The most distinctive residue of the site was a tyrosine near the end of the target chain, offering both a ring to lean against and a hydroxyl for hydrogen bonding. The target was a bacterial tyrosine-type recombinase/integrase, possibly a single domain of it, and the binder was a helical minibinder of 65 residues. All structures and binding outcomes were computed, not measured.

Target sequence: MKEDKRPVKSLTNTQIKKLLPASKPYQTLQIRILLVLGTGLRHGDIEASRISDIDFENSFVTTRSKKTRKSMGSRPVPIRIMEEVKKHVSVLDPKQERIFIDRFNRYRWDQIREILGLSDLKFHDLH

Starting binder: SIEDEMIRLAAEAAGIEPEEFRKNVERVKKRAEERGDEEDIAEIYAVLIMLAAAALEEKYESFLQ

That tyrosine, Tyr107, shared a target helix with Arg108, Gln111, Glu114 and Ile115, while another stretch presented Pro21, Ala22, Pro25 and Tyr26. The binder met these mainly with its second and third helices. Every mutation was made in the binder, and each mutant was built from and compared with the reference, the best design up to that point.

## Mutant 1: positions 14 and 24

Serine went in place of Ala14, whose backbone hydrogen-bonded to target Lys18, and phenylalanine in place of Asn24, which lay against target Ile115 and hydrogen-bonded to its backbone. The pair appeared to impair predicted binding severely. No reliable binding arrangement emerged. Phenylalanine is bulky and cannot make asparagine's side-chain hydrogen bond, a plausible cause, though the serine may have contributed.

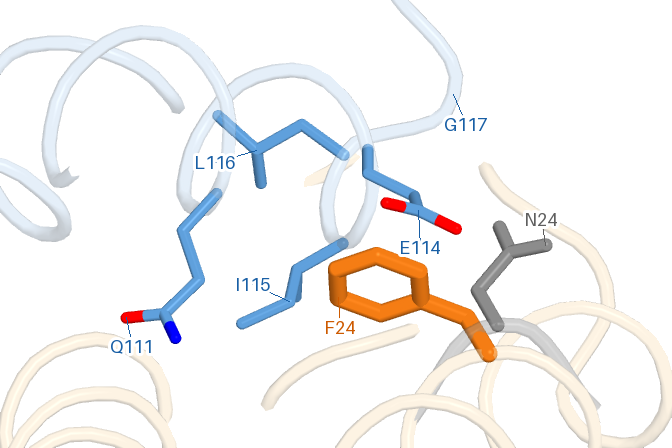
Phenylalanine in place of Asn24, laid onto the earlier pose near target Glu114 and Ile115, with the old side chain gray, the new one orange and target residues blue. The close-ups each come from a single predicted structure, whose polar contacts are dashed; the discussion ignores those that don't recur across predictions.

## Mutant 2: position 35

Tyrosine went in place of Arg35, which hydrogen-bonded to target Tyr107. Predicted binding was worse than that of the reference. The new ring only grazed Tyr107, and binder Ile44 lost contact with target Gln111. A stiff ring probably could not follow the flexible arginine's path to its partner.

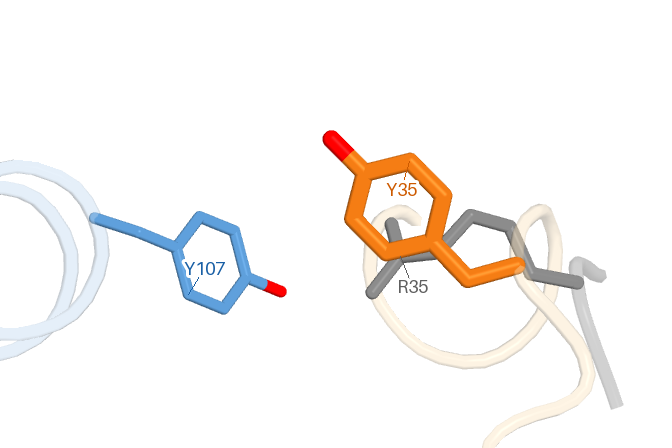
Tyrosine in place of Arg35, beside target Tyr107.

## Mutant 3: positions 44 and 63

Methionine went in place of Ile44, which rested on target Gln111, and valine in place of Phe63, which had no lasting target contact. In the prediction, this mutant fell far short of the reference. Met44 merely brushed target Tyr26 and Ile115, Val63 stayed clear of the target, and binder Asp40 lost its hydrogen bond to Gln111. Weaker anchoring at that glutamine may explain the loss.

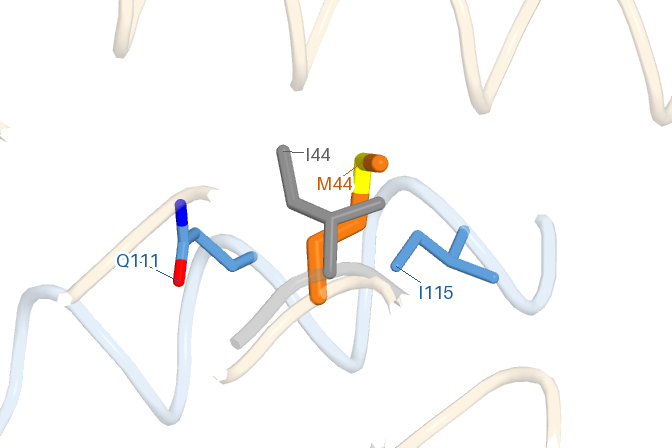
Methionine in place of Ile44, with target Gln111 and Ile115.

## Mutant 4: positions 40 and 63

This mutant had glutamate in place of Asp40 and methionine in place of the non-contacting Phe63. The aspartate had hydrogen-bonded to target Tyr107 and Gln111 and formed a salt bridge with Arg108. Introducing the pair increased predicted affinity, and the mutant became the reference.

Glu40 kept the hydrogen bonds and lay against all three target residues, though without the salt bridge. Met63 found no regular partner. The longer acid may have fitted more snugly, but neither mutation was tested alone.

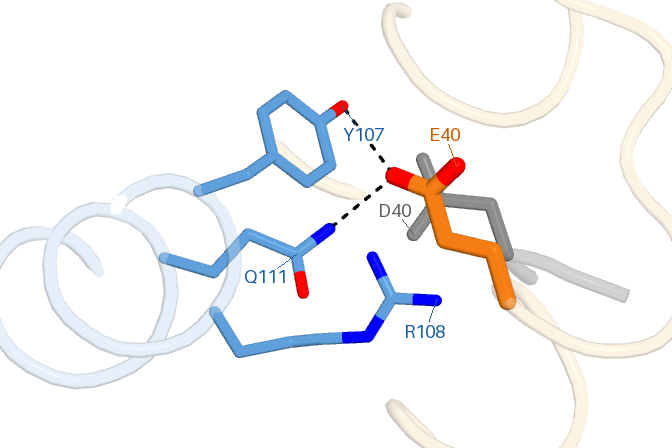
Glutamate in place of Asp40, among target Tyr107, Arg108 and Gln111.

## Mutant 5: positions 40 and 43

Lysine went in place of Glu40, the partner of target Tyr107 and Gln111, and aspartate in place of Glu43, which touched target Tyr26 and formed a salt bridge with Arg108. What these mutations did was sharply reduce predicted binding. Asp43 kept both partners, but Lys40 retained only contact with Tyr107 and a backbone hydrogen bond to Gln111. Binder Arg35 also lost its hydrogen bond to Tyr107. Lysine cannot accept hydrogen bonds as a carboxylate does, and its charge probably sat badly near Arg108.

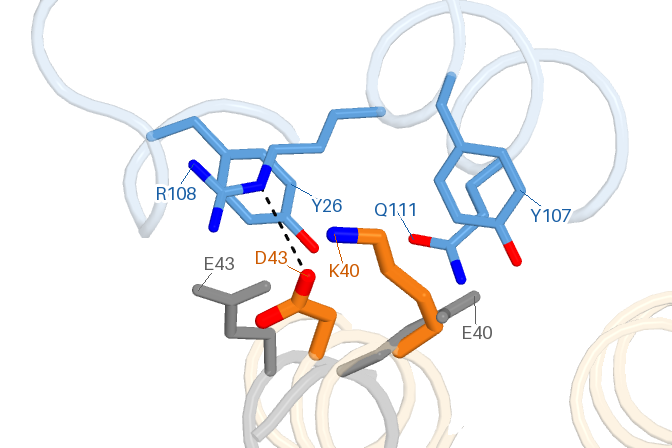
Lysine in place of Glu40 and aspartate in place of Glu43, with target Tyr26, Tyr107, Arg108 and Gln111.

## Mutant 6: positions 31 and 44

Phenylalanine went in place of Arg31, a salt-bridge partner of target Glu114, and leucine in place of Ile44, which now only skimmed target Tyr26, Gln111 and Ile115. The combination appeared to weaken modelled binding greatly. Leu44 settled against Ile115, but Phe31 did not engage the target, and binder Glu40 lost its hydrogen bond to Gln111. The missing polar links likely outweighed the added hydrophobic contact.

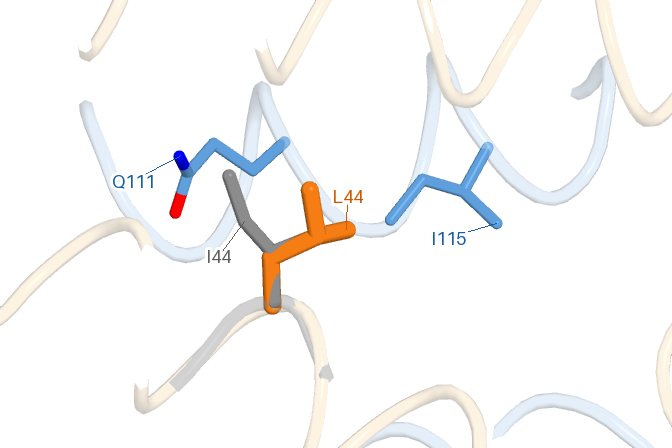
Leucine in place of Ile44, with target Gln111 and Ile115.

## Mutant 7: position 47

Isoleucine went in place of Val47, which sat against target Ala22, Pro25 and Tyr26. Predicted binding was on par with that of the reference, which was retained. Ile47 reached target Ile115 but gave up Pro25, apparently an even trade.

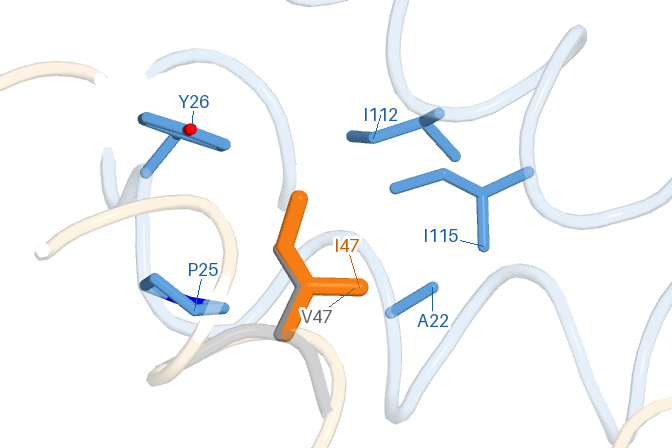
Isoleucine in place of Val47, among target Ala22, Pro25, Tyr26 and Ile115.

## Mutant 8: positions 28 and 51

Methionine went in place of Val28, which nestled against target Gln111, Glu114 and Ile115, and tryptophan in place of Leu51, which touched target Pro21, Ala22 and Leu116. The mutant was predicted to underperform the reference by a wide margin. The model could not place it on the target with confidence. Both mutations enlarged closely surrounded side chains, so crowding at either was a likely cause.

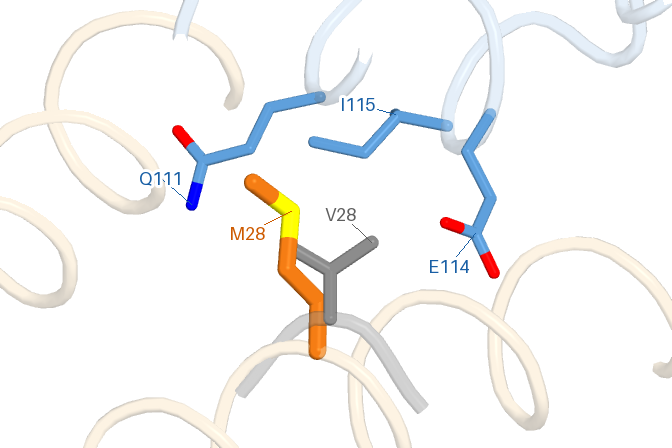
Methionine in place of Val28, laid onto the earlier pose beside target Gln111, Glu114 and Ile115.

## Mutant 9: positions 50 and 58

Serine went in place of Met50, which lay over target Pro21, Lys24 and Pro25, and proline in place of Glu58, a loop residue salt-bridged to target Lys17. Introducing them raised predicted affinity, and both were carried forward.

Ser50 hydrogen-bonded to the backbone of Pro21, while Pro58 stayed off the target. In the binder's fourth helix, Tyr60 now met target Leu20 and Pro21, and Lys59 approached the like charge of Lys24. Proline restricts the backbone and may have steered this helix toward the target, though its effect could not be separated from the serine's.

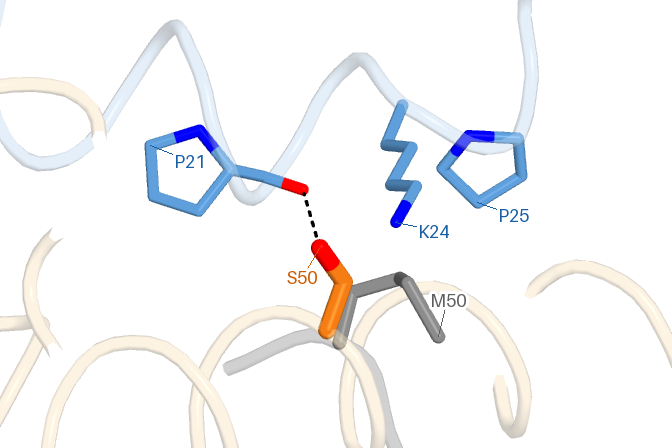
Serine in place of Met50, with target Pro21, Lys24 and Pro25.

## Mutant 10: position 63

Phenylalanine went back in place of Met63, which by now touched target Glu84. What this did was boost predicted binding, making the mutant the new reference. The ring lodged among target Leu20, Leu34, Arg80, Ile81 and Glu84, although binder Tyr60 lost a hydrogen bond to target Gln30.

Burying a broad ring against leucines and an isoleucine probably supplied the gain. The same residue had found no steady partner in the starting design, suggesting that its value depended on where its helix lay.

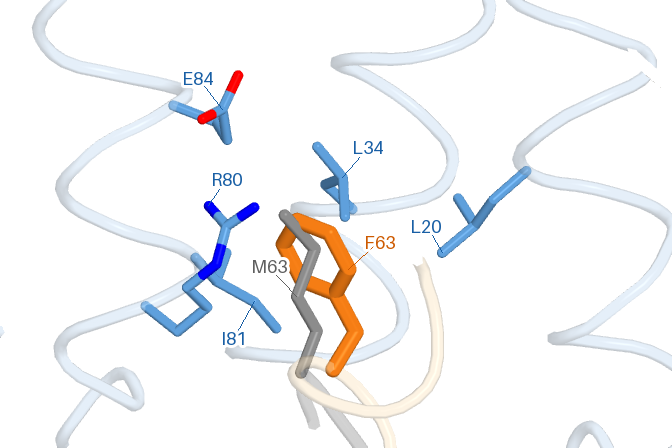
Phenylalanine in place of Met63, among target Leu20, Leu34, Arg80, Ile81 and Glu84.

## Mutant 11: positions 47 and 59

Isoleucine went in place of Val47, still against target Ala22, Pro25 and Tyr26, and glutamate in place of Lys59, near target Lys24. The pair appeared to have no effect on predicted binding and was not kept. Ile47 added target Ile115 to valine's partners and binder Ser50 touched Lys24, but binder Ile44 left target Gln111. Glu59 removed the like-charge pairing without forming a salt bridge, so that repulsion was probably minor.

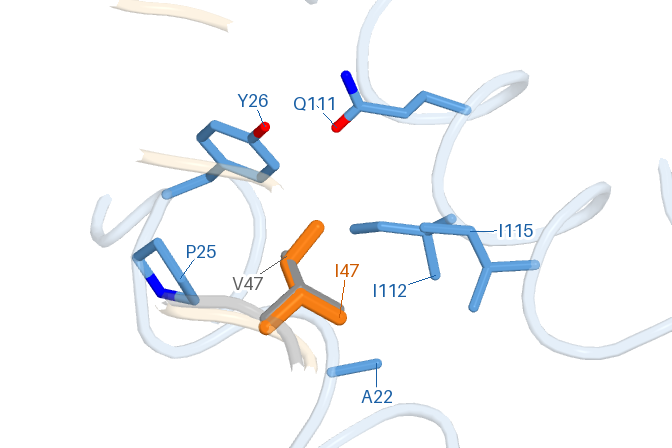
Isoleucine in place of Val47, with target Ala22, Pro25, Tyr26, Gln111 and Ile115.

## Mutant 12: positions 47 and 56

Isoleucine in place of Val47, on the same target patch, came with methionine in place of Leu56, which had no regular target partner. Computed binding matched that of the reference, which stood. Met56 also lay clear of the target. The shifts around Ile47 recurred, and a new hydrogen bond from binder Glu43 to target Tyr26 brought no evident benefit.

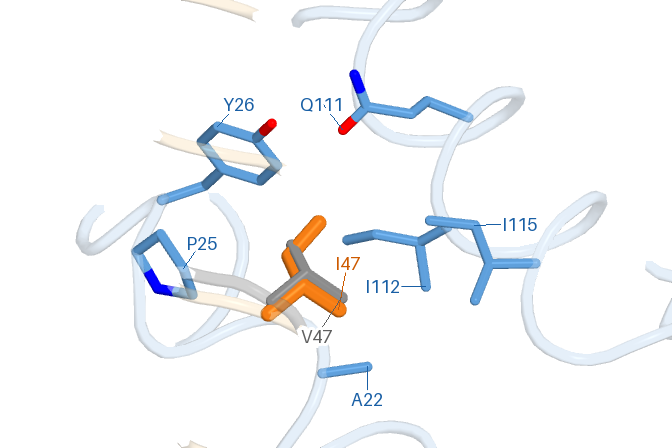
Isoleucine in place of Val47, near target Tyr26 and Ile115.

## Mutant 13: position 47

Isoleucine in place of Val47, the neighbour of target Ala22, Pro25 and Tyr26, was assessed alone on this reference. The mutant was predicted to perform like the reference and was set aside. Again the contact with target Ile115 came at the cost of the one between binder Ile44 and target Gln111. The extra carbon seemed to redistribute the packing without improving it.

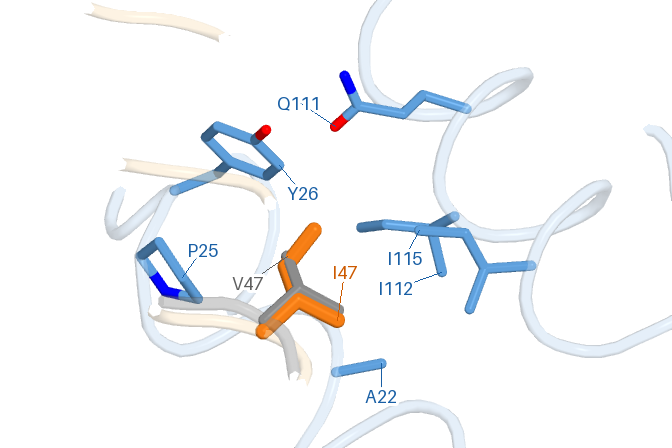
Isoleucine in place of Val47, with target Gln111, Ile112 and Ile115.

## Mutant 14: positions 47 and 57

Isoleucine in place of Val47, beside the same target residues, was paired with asparagine in place of Glu57, a loop residue without a target partner. Introducing them left predicted affinity unchanged, and neither was kept. Ile47 made its usual exchange of contacts, and Asn57 remained outside the interface.

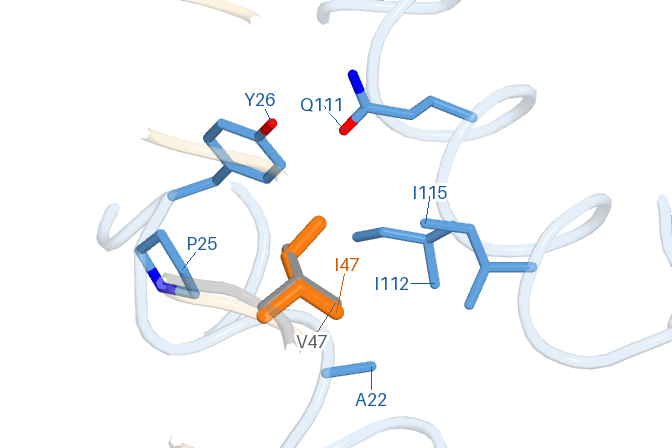
Isoleucine in place of Val47, near target Ala22, Pro25 and Ile115.

## Mutant 15: positions 34 and 47

Lysine went in place of Glu34, which did not engage the target, and isoleucine in place of Val47 at target Ala22, Pro25 and Tyr26. What they did was leave predicted binding, and the reference, as they were. Ile47 behaved as before. Lys34 found no partner, probably why the charge reversal mattered so little.

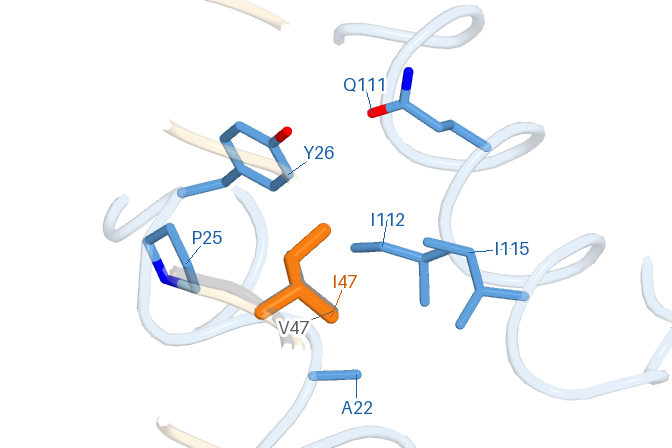
Isoleucine in place of Val47, with target Ala22, Tyr26 and Ile115.

## Mutant 16: positions 35 and 40

Glutamine went in place of Arg35, which hydrogen-bonded to target Tyr107 but sat near the like-charged Arg108, and aspartate in place of Glu40, which hydrogen-bonded to Tyr107 and target Gln111. The pair appeared not to alter predicted binding and was not adopted. Gln35 fell out of contact, while Asp40 kept the hydrogen bonds and regained the salt bridge to Arg108. Better charge pairing may have offset the loss of arginine's grip.

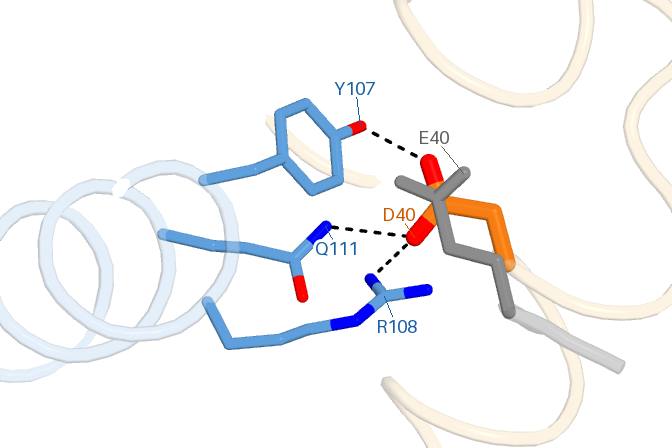
Aspartate in place of Glu40, among target Tyr107, Arg108 and Gln111.

## Mutant 17: position 57

Asparagine went in place of Glu57, which had no consistent target contact. Expected binding was level with that of the reference, which remained in place. Asn57 made no such contact either, as might be expected of a tolerant position outside the interface.

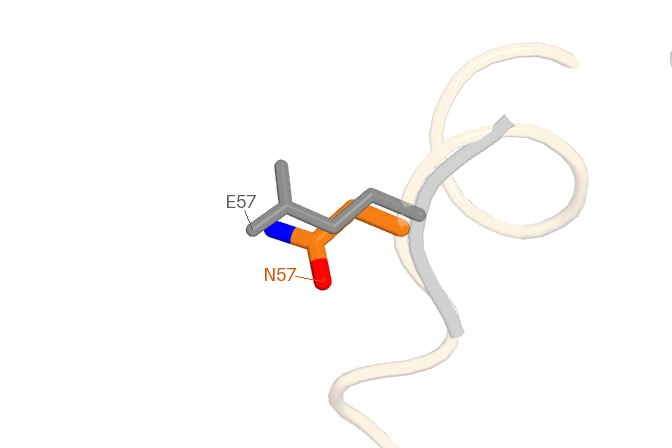
Asparagine in place of Glu57, with no target residue close enough to be drawn.

## Mutant 18: positions 44 and 50

Phenylalanine went in place of Ile44, which touched target Gln111, and tryptophan in place of Ser50, which hydrogen-bonded to the backbone of target Pro21. The mutant was predicted to do about as well as the reference and did not replace it. Phe44 leaned on target Ile115, and Trp50 covered Pro21, Lys24 and Pro25. Aromatic packing may have made up for the hydrogen bond. Position 50 evidently had room for bulk, so serine's small size was unlikely to explain the earlier gain.

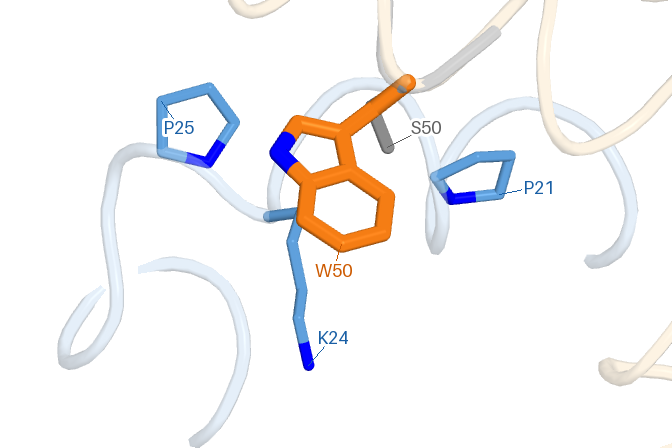
Tryptophan in place of Ser50, with target Pro21, Lys24 and Pro25.

## The resulting design

Mutant 10 was the best overall, with a confidently modelled interface and predicted binding far better than at the start. It carried glutamate in place of Asp40, serine in place of Met50 and proline in place of Glu58, with Phe63 restored.

Final binder: SIEDEMIRLAAEAAGIEPEEFRKNVERVKKRAEERGDEEEIAEIYAVLISLAAAALEPKYESFLQ

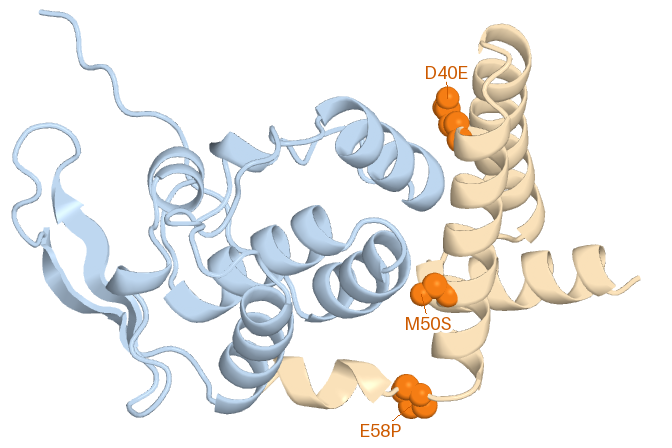
The whole final complex, with the target pale blue, the binder pale orange and the side chains that differ from the start as orange spheres.

## What the predictions favored

At target Tyr107, Arg108 and Gln111, the predictions favored an acid at binder position 40, either glutamate or aspartate. Arginine was preferred to tyrosine at 35, though glutamine was tolerated alongside Asp40. Binder Arg27 and Arg31 paired with target Glu114, and binder Asn24 hydrogen-bonded to the neighbouring target backbone.

In the hydrophobic centre, they favored keeping binder Val28 and Leu51, with valine or isoleucine at 47. Position 50 accepted serine or, together with Phe44, tryptophan. The clearest single gain in predicted binding came from phenylalanine at 63, against target Leu20, Leu34 and Ile81, once Ser50 and Pro58 were present.

The mutations to avoid, each seen only in a pair that fared badly, were lysine at 40, phenylalanine at 24 or 31, methionine or leucine at 44, and larger side chains at 28 and 51. Mutations at binder positions 34, 56, 57 and 59 offered no predicted benefit.